Biochemist: The target is a bacterial DUF433 domain-containing protein: MMKPEQVINQDPEIHGGTPVFTGTRVPVKSLIDHLKAGDSLDYFLEGFPSVSREQAIAFLEIALMTTIGSHPWSDRDSKQHARTT

The starting minibinder is: SEEASDEEIEEVLERIEAAGFSMAAITRGVQRAVERKSKRLLKAIYEFVAKNAPEAVPVLEEYMETQAEKYREKDPELARIFEDVLEEYAGQ

Predicted starting complex, target first:
């Protein structure tokens, strides 16, 4: 289980404070750009091996939880009942 | 393994620009330079990014360092192409 500070770092000395994966100089946005372009996570990690798979996955989970925690879709449901179709 | 033509270089740069200089588009362009083993194409990409999207240069350099390391044992000539372009930038 990764803490947020183990996943995302902002340091003014690294790309002017752009959020990067902790321990790297790789912007977290670069993962999003690759995924939006249809690239696999594996392809991204091959190009930026300083980023661990665990960090990349954790970042995506943090982004999801941050987004749904502040939006109407944030109700945590018991999706095992008839809500799906 | 042949040098990229002027036409291929222009096409690669146009694709990067059309994609708004995203790192995904830039890395695809760099992989074309890998396929061609073309120092000329790699240098053209670097200079184009440096001119039009300088904020991406540090990330591009990190990607190029990774490529040099990846190929050091597998294809030393290709690794040297990446190293040469990186050295030229640092000499400016």

Structural biologist: Every structure and binding outcome here comes from computation, not experiment.

Biochemist: The first step makes binder edits E2→G and T27→V. Loop residue E2 has no steady target contact; T27, in helix 2, hydrogen-bonds to target H34 and rests against F48. Does binding drop?

Structural biologist: No, predicted binding holds about steady, so the start remains the incumbent. V27 loses the hydrogen bond but meets target Y43 as well as F48, perhaps an even trade.

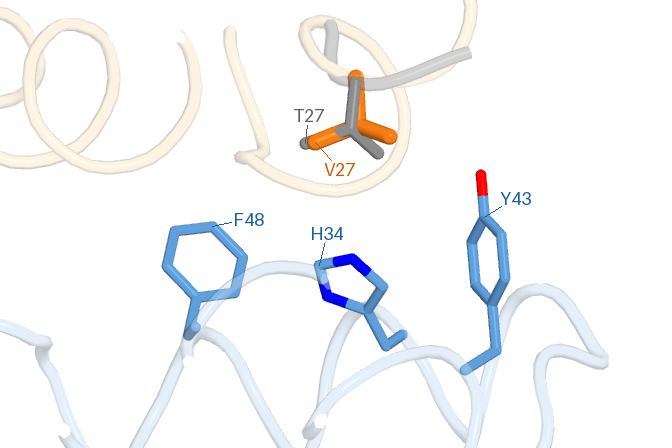
T27→V, with the old side chain gray, the new one orange, and target H34, Y43 and F48 blue. The close-ups each come from a single predicted structure, whose polar contacts are dashed; only those that persist from model to model count as bonds in the text.

Biochemist: Are E10→R in helix 1 and K51→E in helix 3, both outside the interface, likely to make the binder stickier?

Structural biologist: No, predicted binding is essentially unchanged. Neither new residue engages the target, and neither is kept.

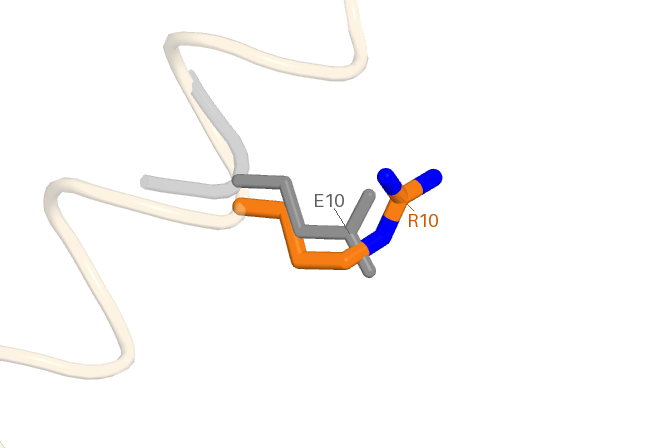
E10→R, with no target residue close enough to draw.

Biochemist: Binder M23, in helix 2, grazes target S30, D33, H34 and F48; binder Y63, in helix 4, lies against target G47 and F48. Would M23→V with Y63→S hurt the grip?

Structural biologist: Yes, the predicted grip weakens greatly, and the binder cannot be reliably placed. Shrinking both side chains may remove packing around target F48.

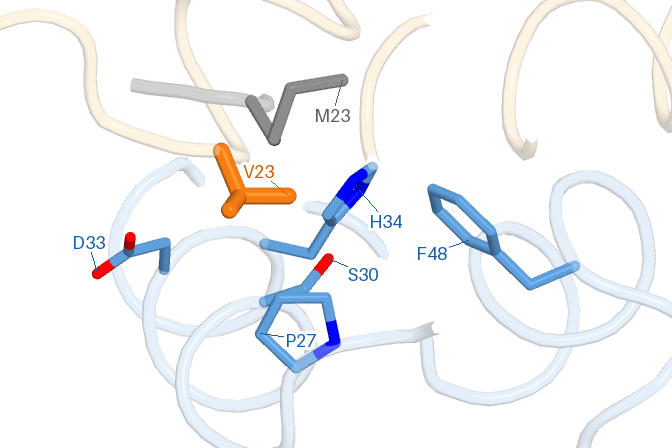
M23→V with target P27, S30, D33, H34 and F48.

Biochemist: In helix 2, binder A24 touches target H34, and binder R28 pairs with target D39. In helix 4, E62 contacts target R25 and hydrogen-bonds to S50. With A24→S, R28→P and E62→Q, do we lose affinity?

Structural biologist: Yes, predicted affinity falls sharply, leaving no trustworthy pose. Proline cannot keep the salt bridge and may distort the helix, though any of these edits could contribute.

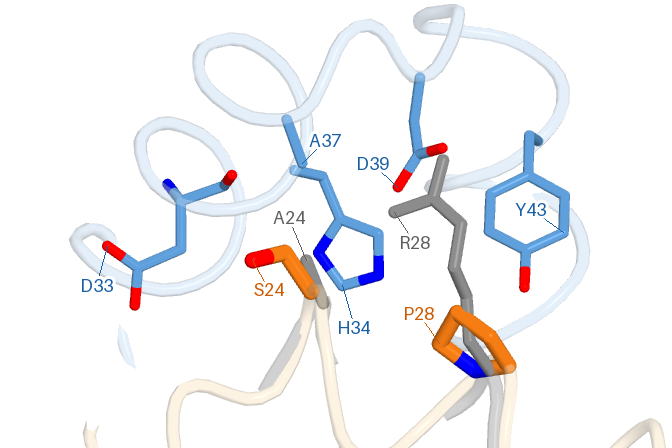
A24→S and R28→P laid onto the incumbent's pose, with target D33, H34, A37, D39 and Y43.

Biochemist: What's the verdict on T27→S with Y63→M, replacing two binder residues that touch target F48?

Structural biologist: Unfavorable: much weaker predicted binding, with uncertain placement. Losing a methyl group and an aromatic ring may leave target F48 poorly covered.

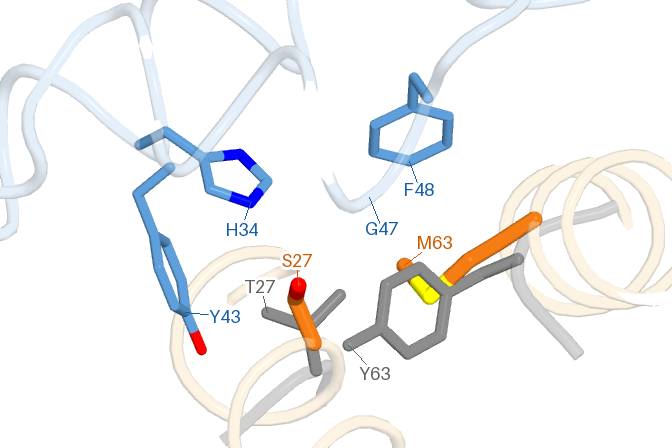
Y63→M and T27→S with target H34, Y43, G47 and F48.

Biochemist: Judge E61→V, at a helix 4 position currently without a steady target partner. Does binding drop?

Structural biologist: No, computed binding stays about level. Valine finds no partner either, and the incumbent stands.

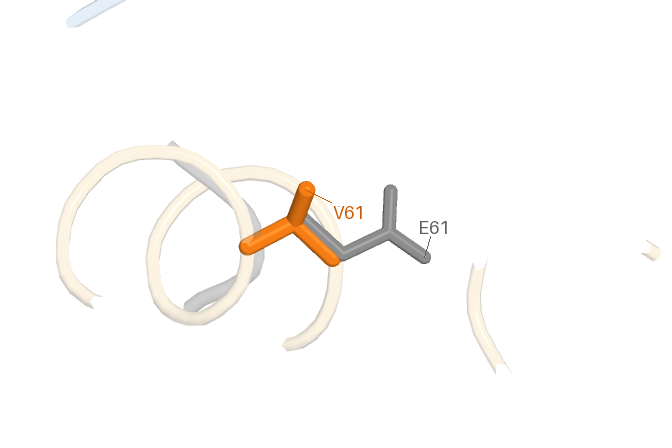
E61→V, with no target residue near enough to show.

Biochemist: Binder M23 brushes the patch around target H34, Q31 in helix 2 skims target Y43, and binder Y63 meets target G47 and F48. Are M23→Q, Q31→N and Y63→F likely to make it stickier?

Structural biologist: No, it is predicted to be less sticky, with no dependable pose. Added polarity at 23 or the missing hydroxyl at 63 could matter, but nothing separates these edits.

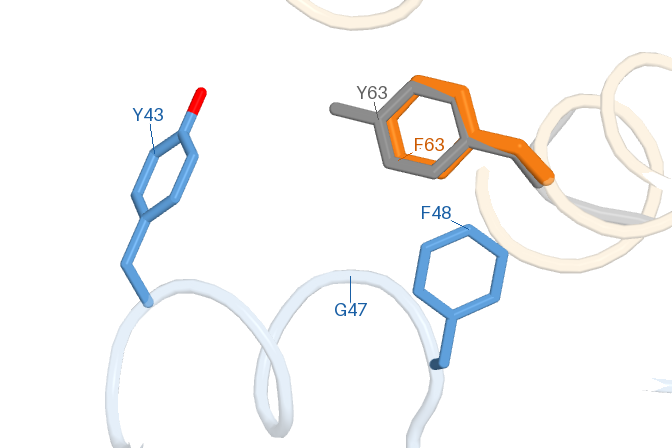
Y63→F with target Y43, G47 and F48.

Biochemist: Binder loop residue F21 makes no lasting target contact, while V59, in helix 4, sits against target H15, P27 and F48. Would F21→G with V59→A hurt the grip?

Structural biologist: No, the predicted grip improves greatly, and this becomes the incumbent. A59 only grazes target R25, V26, P27 and F48, while binder M23 now settles against target H34 and F48, its backbone hydrogen-bonding to target D33. A smaller side chain or a more flexible loop may allow closer seating; neither edit can claim sole credit.

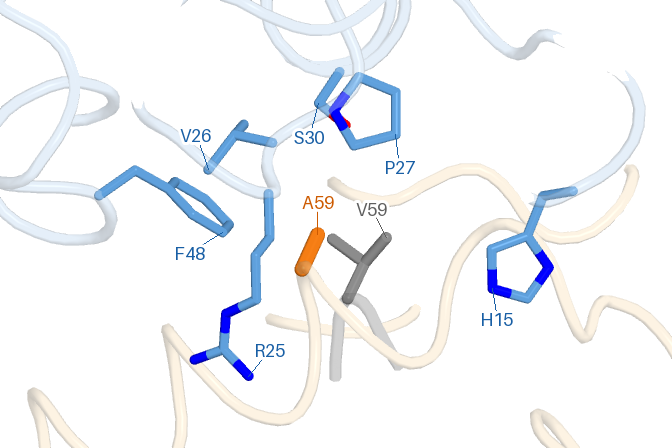
V59→A with target H15, R25, V26, P27, S30 and F48.

Biochemist: Binder R28 now bonds to target D39 and the A37 backbone. In helix 4, E55 touches target H15, and E65 pairs with target R25. With R28→Y, E55→N and E65→R, do we lose affinity?

Structural biologist: Yes, modelled affinity falls. N55 gains a hydrogen bond to target H15's backbone, but Y28 and R65 disengage. The lost salt bridges probably outweigh that gain.

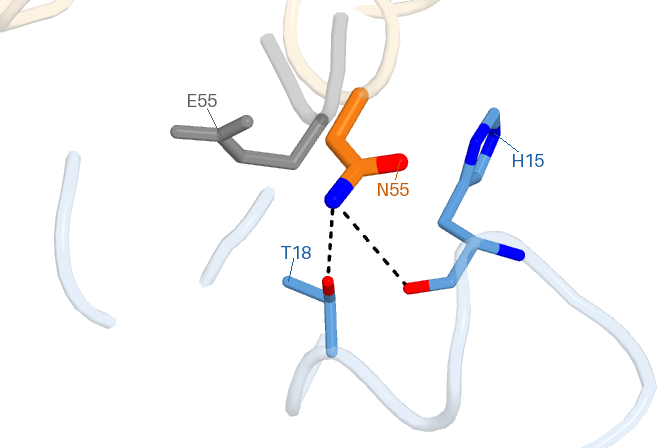
E55→N with target H15 and T18.

Biochemist: What's the verdict on T27→V alone, now that T27 contacts only target F48?

Structural biologist: Favorable: stronger predicted binding, so it is carried forward. V27 nestles against target Y43 and F48. In this background threonine has no hydrogen bond to surrender, which may explain why a nonpolar replacement now pays.

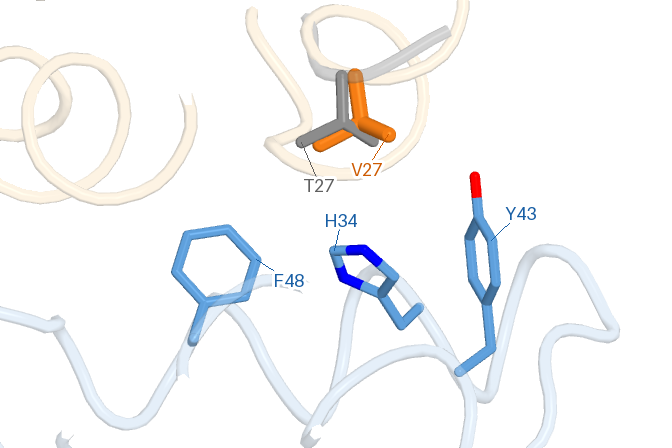
T27→V with target H34, Y43 and F48.

Biochemist: Binder M23 engages target S30, D33, H34 and F48; binder A24 abuts target D33 and H34; binder E61 now pairs with target R25. Judge M23→I, A24→F and E61→P: does binding drop?

Structural biologist: Yes, predicted binding drops steeply, with no convincing pose. Branching at 23, bulk at 24 and proline within helix 4 are all plausible causes.

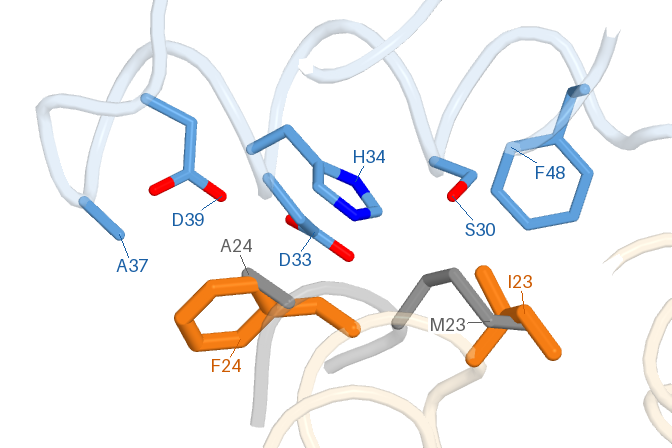
M23→I and A24→F with target S30, D33, H34, A37, D39 and F48.

Biochemist: Is E88→K, in helix 5 and off the interface, likely to make the binder stickier?

Structural biologist: No, expected binding is about the same. Lysine also makes no steady contact, and the incumbent stays.

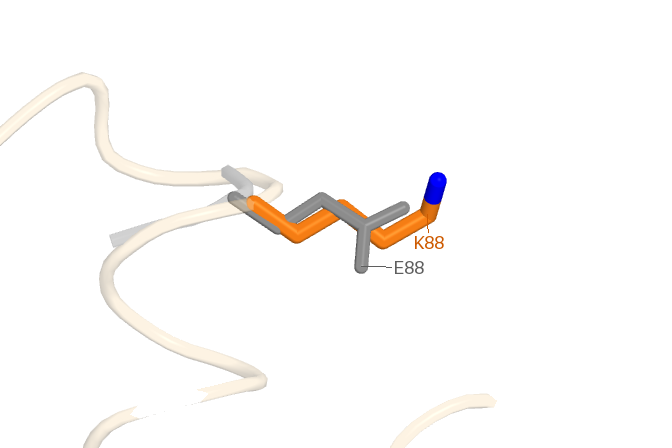
E88→K, with no target residue within drawing range.

Biochemist: In helix 4, P54 brushes target H15, P58 rests on target H15 and R25, and E62 touches target F48 and P49 while hydrogen-bonding to S50's side chain and backbone. Would P54→R, P58→K and E62→D hurt the grip?

Structural biologist: Yes, the modelled grip is far weaker and the pose unresolved. Aspartate may fall short of target S50, and the added positive charges may repel target R25.

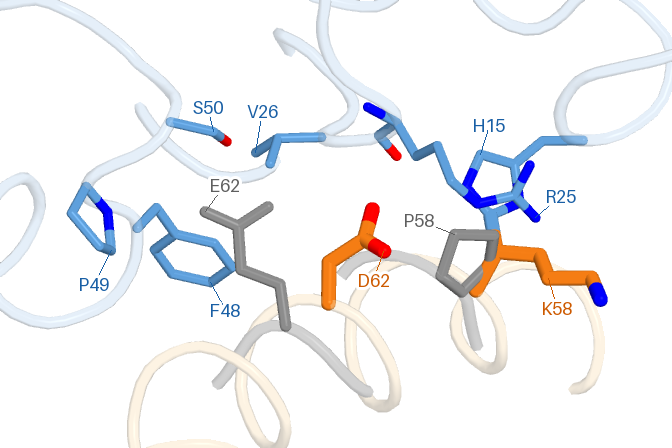
E62→D and P58→K with target H15, R25, V26, F48, P49 and S50.

Biochemist: If we make P54→S, beside target H15, and Y63→V, against target G47 and F48, do we lose affinity?

Structural biologist: Yes, computed affinity falls heavily, without a reliable pose. Valine probably cannot replace the ring's broad surface, although the proline edit may contribute.

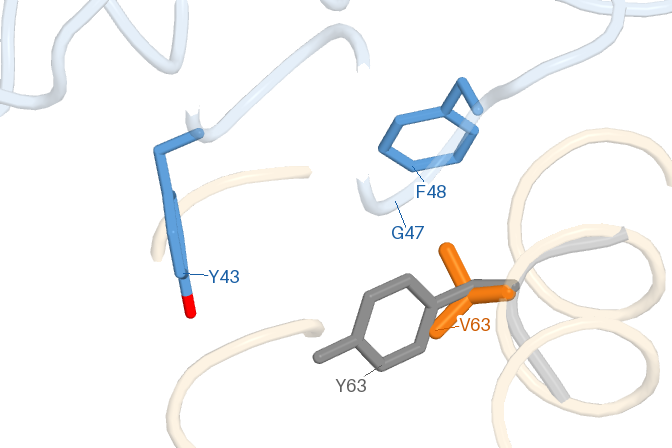
Y63→V laid onto the incumbent's pose, with target Y43, G47 and F48.

Biochemist: Binder E10 and A19, in helix 1, lack steady target contacts; binder E65 forms a salt bridge with target R25. What's the verdict on E10→R, A19→S and E65→Q?

Structural biologist: Favorable: stronger predicted binding, and all three join the incumbent. None of the new residues holds onto the target, so the contacts don't explain the gain.

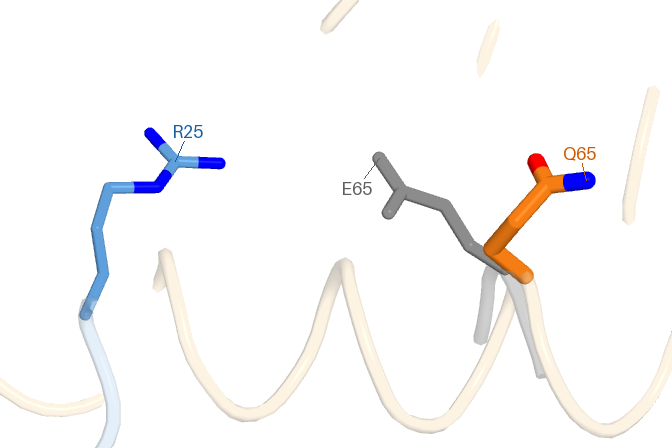
E65→Q with target R25.

Biochemist: Binder E62 hydrogen-bonds to target S50, and T66, also in helix 4, leans on target P49. Judge E62→S with T66→R: does binding drop?

Structural biologist: Yes, predicted binding drops a long way, and no clear pose emerges. Serine may be too short for those bonds, and arginine may crowd target P49.

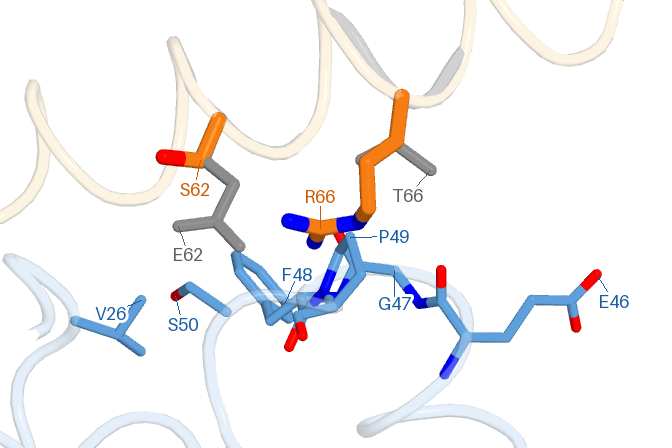
E62→S and T66→R laid onto the incumbent's pose, with target V26, E46, G47, F48, P49 and S50.

Biochemist: Binder A24 sits against target D33 and H34. Is A24→S likely to make it stickier?

Structural biologist: No, it is predicted to be far less sticky. S24 still touches target H34 and gains a hydrogen bond to D39, but loses the D33 contact. That bond may not repay the cost of stripping water from a hydroxyl in a snug site.

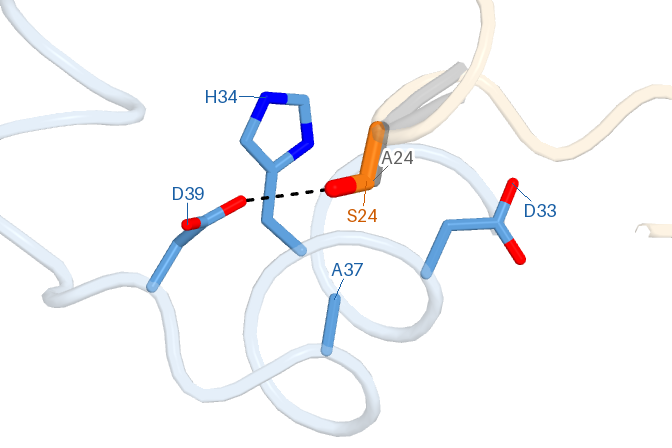
A24→S with target D33, H34, A37 and D39.

Biochemist: Which design is best overall?

Structural biologist: The one carrying E10→R, A19→S, F21→G, T27→V, V59→A and E65→Q. Its predicted binding is far better than the start's, with a confidently modelled interface: SEEASDEEIREVLERIEASGGSMAAIVRGVQRAVERKSKRLLKAIYEFVAKNAPEAVPALEEYMQTQAEKYREKDPELARIFEDVLEEYAGQ

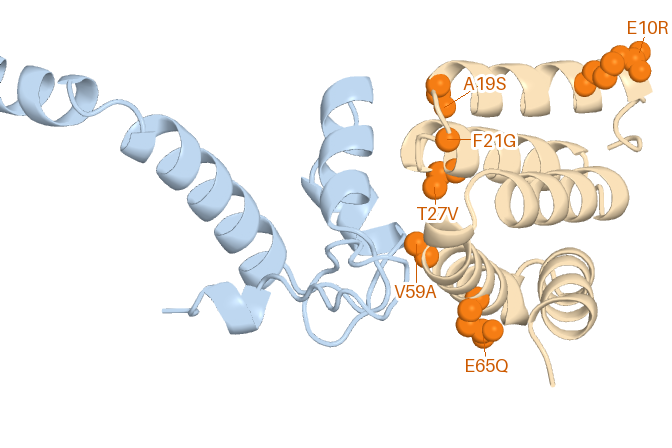
The final complex, with the target pale blue, the binder pale orange and side chains that differ from the start as orange spheres.

Biochemist: What does this target want from a binder?

Structural biologist: The predictions favor nonpolar packing around target F48, supplied by binder M23, V27, A59 and Y63. The clearest evidence, from single edits, supports valine at 27, reaching target Y43, and alanine at 24, against target D33 and H34. Alanine at 59 and glycine at 21 are supported as a pair.

Around that core, the favored design sets binder R28 against target D39, binder E61 against target R25, and the long carboxylate side chain of binder E62 against target S50. Binder P58 and T66 cover target H15 and P49, respectively.

The predictions disfavor serine at 24, despite its added hydrogen bond. They also argue against introducing prolines into the contacting helices or replacing binder M23, R28, E62 or Y63, though those warnings rest on combined edits.